# Reshaping a nanobody against ferrous iron transport protein A

A leucine sits among glutamates on a helix of ferrous iron transport protein A from Coprothermobacter, an oily side chain in charged company. That helix, with neighbouring loops and strands, forms the site for this ranked series of nanobody variants. All structures and outcomes here are computed predictions, untested at the bench.

Target sequence: MTGKTETCYSFTVQTLNVHLSDLREGTTAKVRSIVGPKWFRERILELGLLPGITVTVVKKTPLGGPVVVEFLTQRLALSRKEAHWIHVDVLS

Starting nanobody: QLQLVESGGGLVQAGGSLRLSCTASGSTFVMGWFRQGPGKEREFVAYIGTRSGRTYYADSVKGRFTISRDNAKNTLYLQMNSLKSEDTAVYYCAAVSREDLSGLVWGKGTRVTVSS

Predicted starting complex, target first:
Amino acid sequence: MTGKTETCYSFTVQTLNVHLSDLREGTTAKVRSIVGPKWFRERILELGLLPGITVTVVKKTPLGGPVVVEFLTQRLALSRKEAHWIHVDVLS
Amino acid sequence: QLQLVESGGGLVQAGGSLRLSCTASGSTFVMGWFRQGPGKEREFVAYIGTRSGRTYYADSVKGRFTISRDNAKNTLYLQMNSLKSEDTAVYYCAAVSREDLSGLVWGKGTRVTVSS
């Protein structure tokens, strides 16, 4: 049932929002966009984690704990909520 | 509404230099350069925070490229020195609008060709 002629657009179904919080440890992705409150977006952009930047999940604390990511030779700890506001495209 | 206009691209010999410019029509939070080489995906080159002045570079261009900004002219520059054939690409100016911080706005691009 994908009898619609538009199913070819769903071929890129991976346009679904993948959140940085969804990635496993060791996964590398490219930042697509940053959402959430203005104070968060400003802070993330100031730290250099902007759209088009490659980011790697280094450590992921279980039970909703922090996600540590690495980009531009820096490390940043994000709450799961914060990591959820960063939309990414998984590389490879 | 934010518009970005690049200039300064051209043909240059390997080892040479070029300076790209990009003028923005409105307020930006960060500005930067990306490039897309033949058969490649668009890749990050450099960016600068318009308030902080902080700069970041891709490893492939560190030490050779310098990003800078003239706040009075709302203009971004990329000084490209020691150019290599692998620097051949269309260079795109990009910015995050101060009014909308969720994504990039793109210029039309300016072509840089590095010949040996």

Numbering runs sequentially along each chain, with no antibody scheme. Edits are always to the binder. Each variant is built on the running best, initially the starting nanobody, and replaces it only by ranking higher.

1. What do F29V and V96W do together? Predicted affinity falls. The smaller V29 keeps target E42 and E46 but loses L45, while W96 reaches beyond target L45 to L50 and P51. Binder F34, L101 and L104 also give up contacts, perhaps displaced by the tryptophan, though either edit could be responsible.

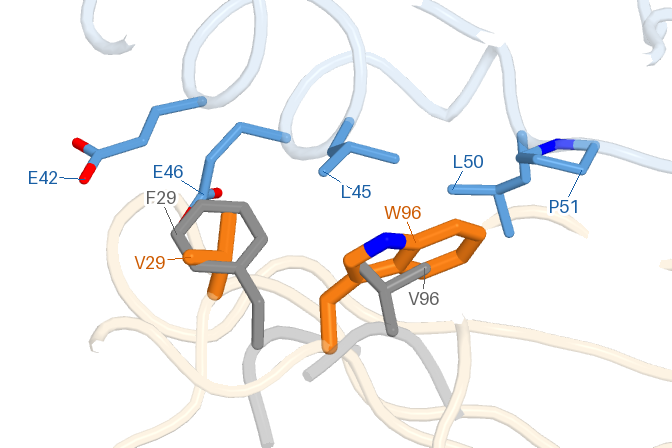
F29V and V96W, old side chains in gray and new in orange, with target E42, L45, E46, L50 and P51 in blue. These views use one predicted model apiece and draw its polar contacts as dashes; the discussion ignores those that don't recur across predictions.

2. How does the pair Y47R and Y56P fare? It underperforms badly in silico. Y47 lay against target L50, while Y56 touched target L47, G48 and L72 and hydrogen-bonded to the L47 backbone. The variant cannot be placed reliably, so blaming the lost aromatic rings is only an inference.

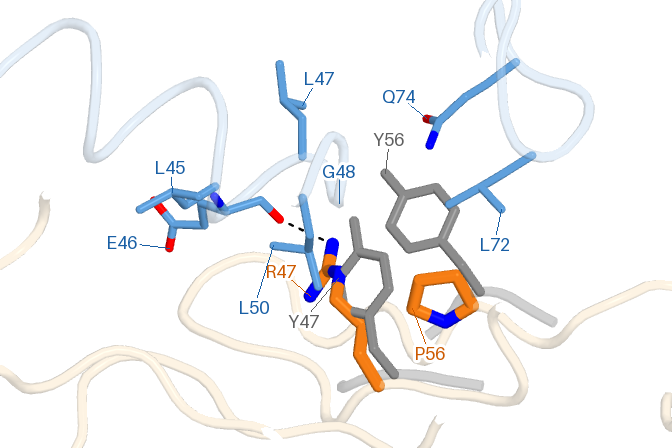
Y47R and Y56P with target L47, G48, L50 and L72.

3. What happens when G49I adds a side chain? Predicted affinity rises, and the edit is carried forward. Glycine made no consistent contact, whereas isoleucine rests against target E46. It probably fills empty space beside the helix, where even a glutamate offers nonpolar carbons.

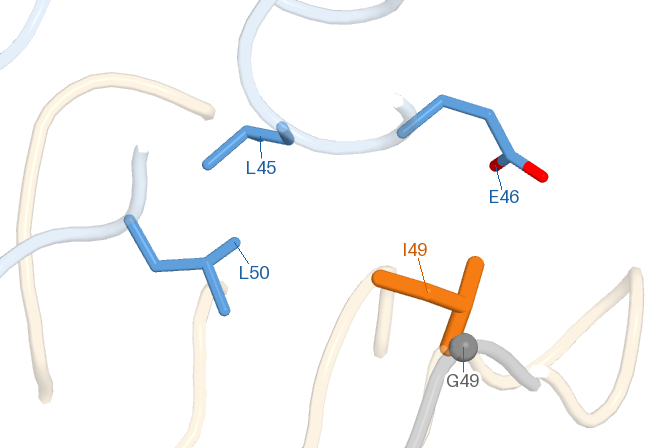
G49I beside target L45, E46 and L50.

4. Where do G103F and L104P leave the design? Predicted affinity is about level, so neither is kept. G103 only grazed target R32, S33 and P51, and phenylalanine settles against S33. Proline meets target P51 as leucine did, and binder S102 adds a hydrogen bond to the target I34 backbone, all without net benefit.

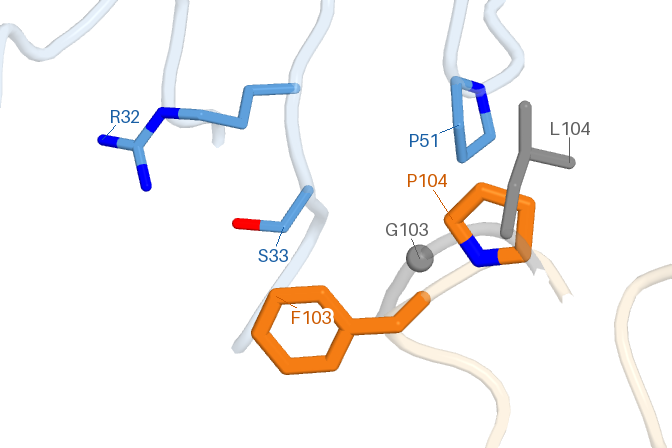
G103F and L104P near target R32, S33 and P51.

5. What about R98D with G103T? This variant outperforms in silico and becomes the running best. T103 makes firmer contact with target S33 than glycine did, the binder's D100 backbone hydrogen-bonds to target R41, and binder S102 adds a bond to the target I34 backbone. Position 98 has no stable contact before or after. Its charge reversal might matter at a distance, but the credit cannot be divided.

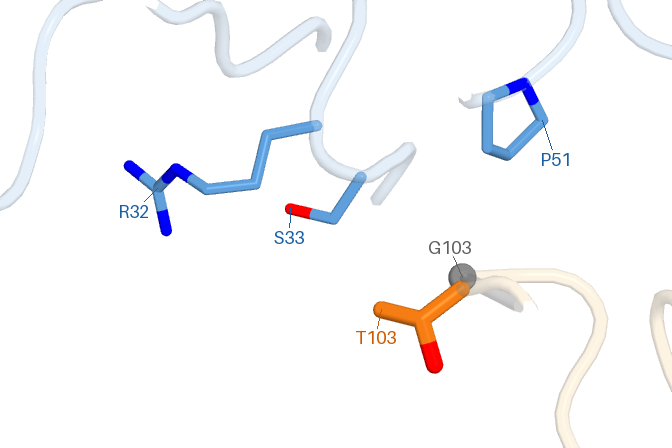
G103T with target R32, S33 and P51.

6. How does the interface respond to L104F? Predicted affinity falls sharply. The ring adds target L50 to the existing P51 contact, but binder V96 leaves P51, and binder Y56 and D100 lose hydrogen bonds to target G48 and R41, respectively. Bulk here seems to push other parts of the binder out of position.

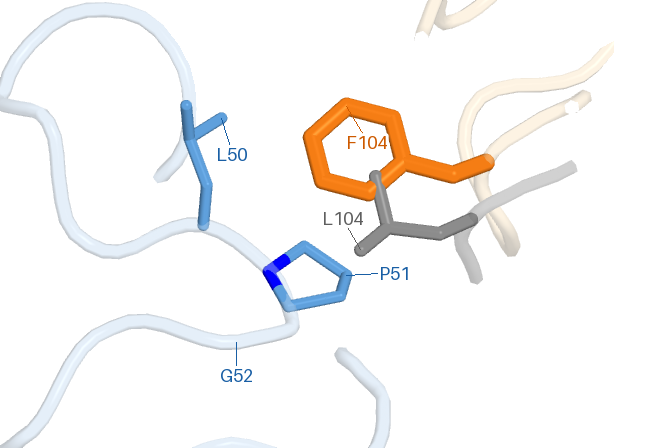
L104F beside target L50, P51 and G52.

7. What is the effect of R51S? The variant roughly ties in silico, and R51 stays. Arginine formed a salt bridge with target E46, which serine hardly reaches. The bridge apparently adds little, as often happens when water competes for the charges.

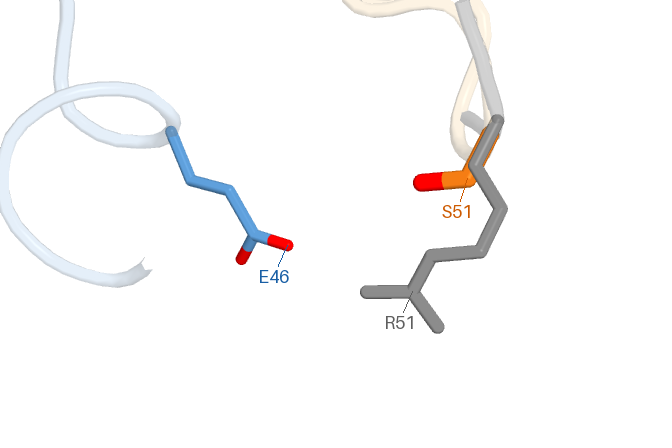
R51S and target E46.

8. What comes of two methionines, Y47M and I49M? Predicted affinity rises, and both join the running best. M47 keeps tyrosine's contacts with target L50 and I53, drops its hydrogen bond to the P51 backbone and adds G48. M49 presses against target L45 and E46, which I49 only skimmed in the preceding best design. Binder S52 gains a hydrogen bond to E46, while binder Y56, V96 and T103 shed contacts. Flexible side chains may follow this surface more closely, though neither edit is isolated.

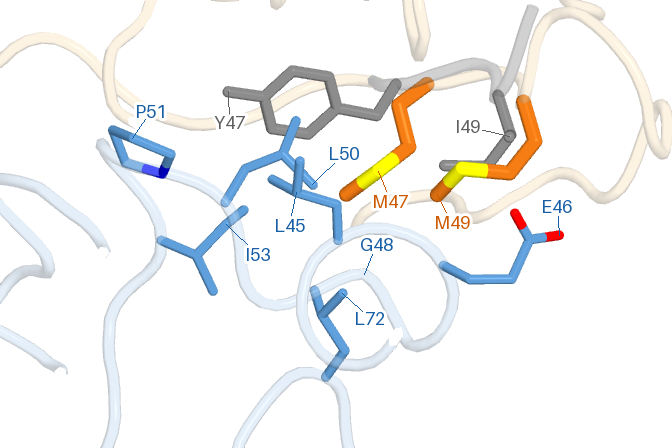
Y47M and I49M among target L45, E46, G48, L50 and I53.

9. How does M47W compare? It underperforms by a wide margin in silico. Tryptophan holds target L50 and I53 but loses G48, and the hydrogen bonds from binder S52 to target E46 and binder Y56 to target L47 disappear. Although binder V96 and T103 regain contacts, the rigid double ring probably fits poorly.

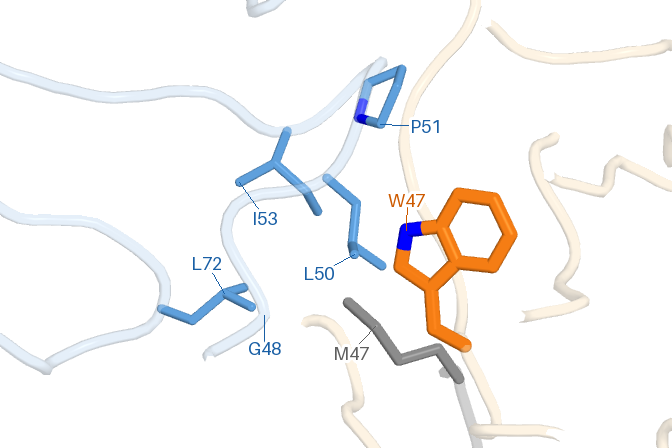
M47W with target G48, L50 and I53.

10. What does the polar edit L104T change? Predicted affinity holds roughly steady, and L104 remains. Threonine still touches target P51 and now hydrogen-bonds to its backbone. Binder V96 reaches target L50, and binder S102 bonds to target R41. The cost of stripping water from polar groups may offset these gains.

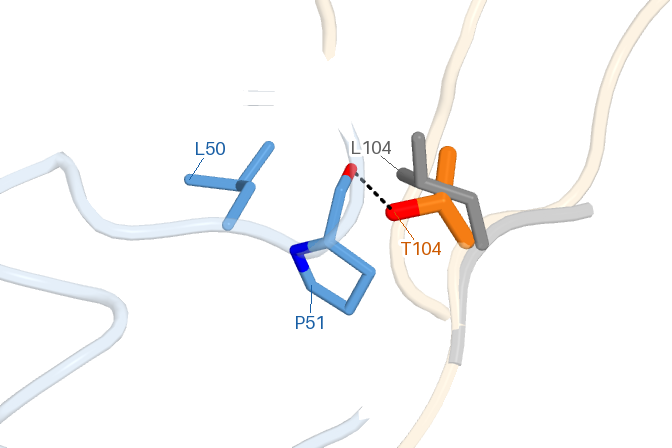
L104T beside target L50 and P51.

11. Where does M47L rank? It underperforms the running best in silico. Leucine retains target G48 and L50 but no longer meets I53, suggesting that methionine's longer, unbranched chain spans this patch better.

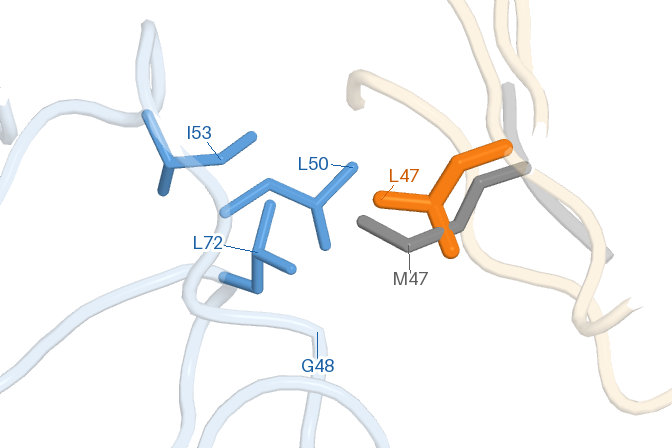
M47L with target G48, L50 and I53.

12. What follows from M49N? There is a large fall in predicted affinity. Asparagine loses target L45 and merely brushes E46. Together with the result for G49I, this suggests the position needs a hydrophobic side chain long enough to reach the helix.

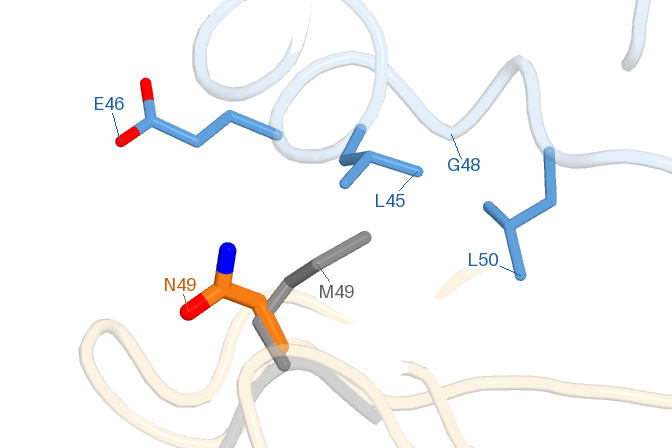
M49N near target L45, E46, G48 and L50.

13. How is L101V received? Predicted affinity falls steeply. Leucine lay across target K38, R41, E42 and L45, whereas valine reaches only R41 and E42. Neighbouring binder S102 also loses its hydrogen bonds to target I34, so leucine may both cover the helix and hold its own loop in place.

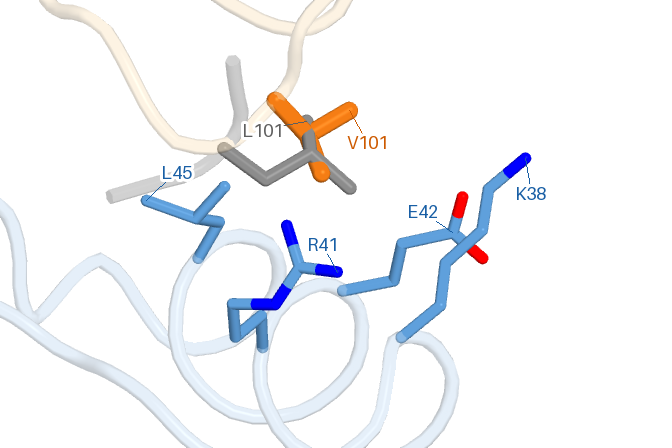
L101V against target K38, R41, E42 and L45.

14. What results from L104A? The variant outperforms in silico and takes over as the running best. Alanine still meets target P51, while binder S102 gains a hydrogen bond to target R41 and binder S52 loses its bond to target E46. A small side chain may let the loop settle. The R41 bond also appeared with L104T, however, so it cannot alone explain the gain.

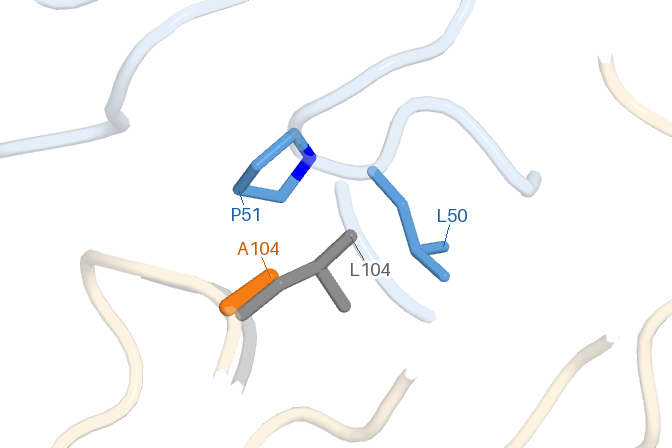
L104A beside target L50 and P51.

15. How do L101D and S102Y work as a pair? They underperform severely in silico. D101 trades leucine's broad helix contact for a salt bridge and a backbone hydrogen bond with target R41. Y102 moves onto target K38, E42 and L45 and bonds to E42, abandoning serine's bonds to I34 and R41. The new polar contacts apparently cannot replace the old arrangement.

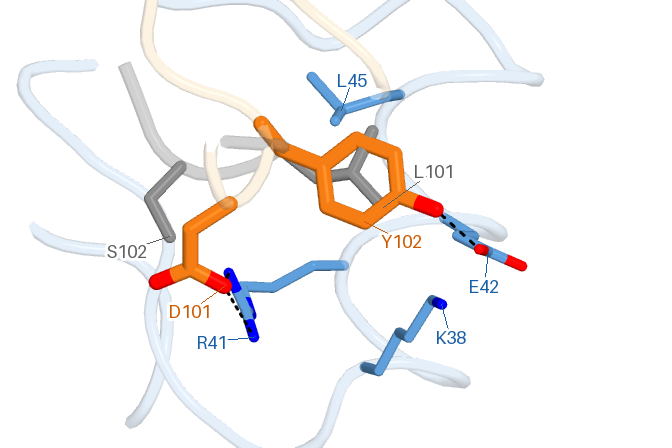
L101D and S102Y with target K38, R41, E42 and L45, the old binder overlaid on the new pose.

16. What happens with F29N and S102N? Predicted affinity falls. N29 keeps target L45 but loses E42 and E46, while N102 preserves the backbone pairing with target I34 and a bond to R41, exchanging serine's additional I34 bond for simple contact. Binder S52 and V96 gain contacts. Losing the ring at 29 is a plausible cause, but either edit may contribute.

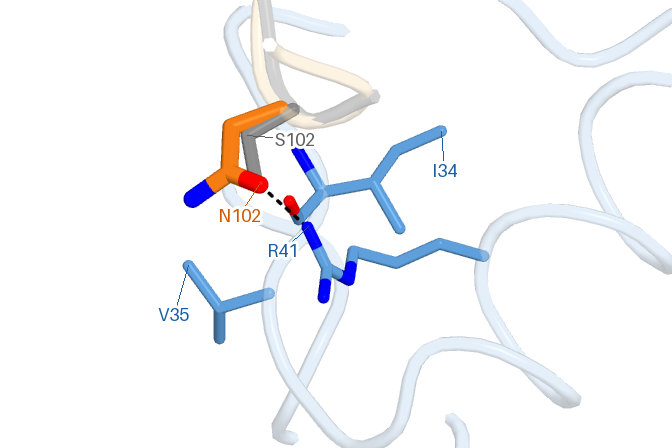
S102N near target I34, V35 and R41.

17. How does L101Y perform? It underperforms in silico. Tyrosine touches target K38, R41, E42 and L45 just as leucine does, so the contacts leave the difference unexplained.

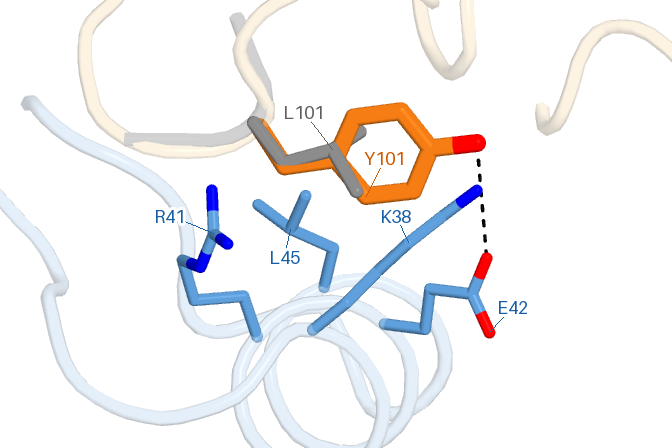
L101Y against target K38, R41, E42 and L45.

The overall best is variant 14, carrying Y47M, G49M, R98D, G103T and L104A relative to the start. It far outperforms the starting nanobody in silico, and its interface is modelled with confidence.

Final nanobody: QLQLVESGGGLVQAGGSLRLSCTASGSTFVMGWFRQGPGKEREFVAMIMTRSGRTYYADSVKGRFTISRDNAKNTLYLQMNSLKSEDTAVYYCAAVSDEDLSTAVWGKGTRVTVSS

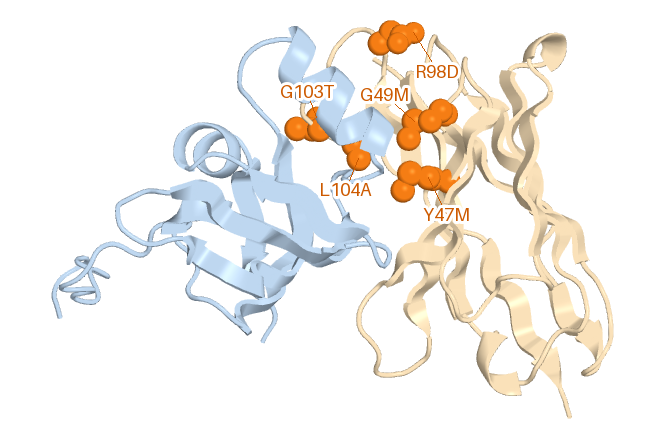
The final complex, with the target pale blue, the binder pale orange and side chains that differ from the start as orange spheres.

For this target, the predictions favor hydrophobic cover on the helix: binder L101 across target K38, R41, E42 and L45, with binder M49 and probably an aromatic F29 over target L45 and E46. Alongside, they favor a flexible binder M47 spanning target G48, L50 and I53, and a small A104 against target P51. The best design also keeps binder Y56 and S102 hydrogen-bonded to the target backbone, though neither is edited alone.

The predictions disfavor a large ring at binder position 104, tryptophan or leucine at 47, a short polar residue at 49, and every replacement tried for L101. Despite the charges on the helix, well-fitted nonpolar side chains appear to count for more than salt bridges.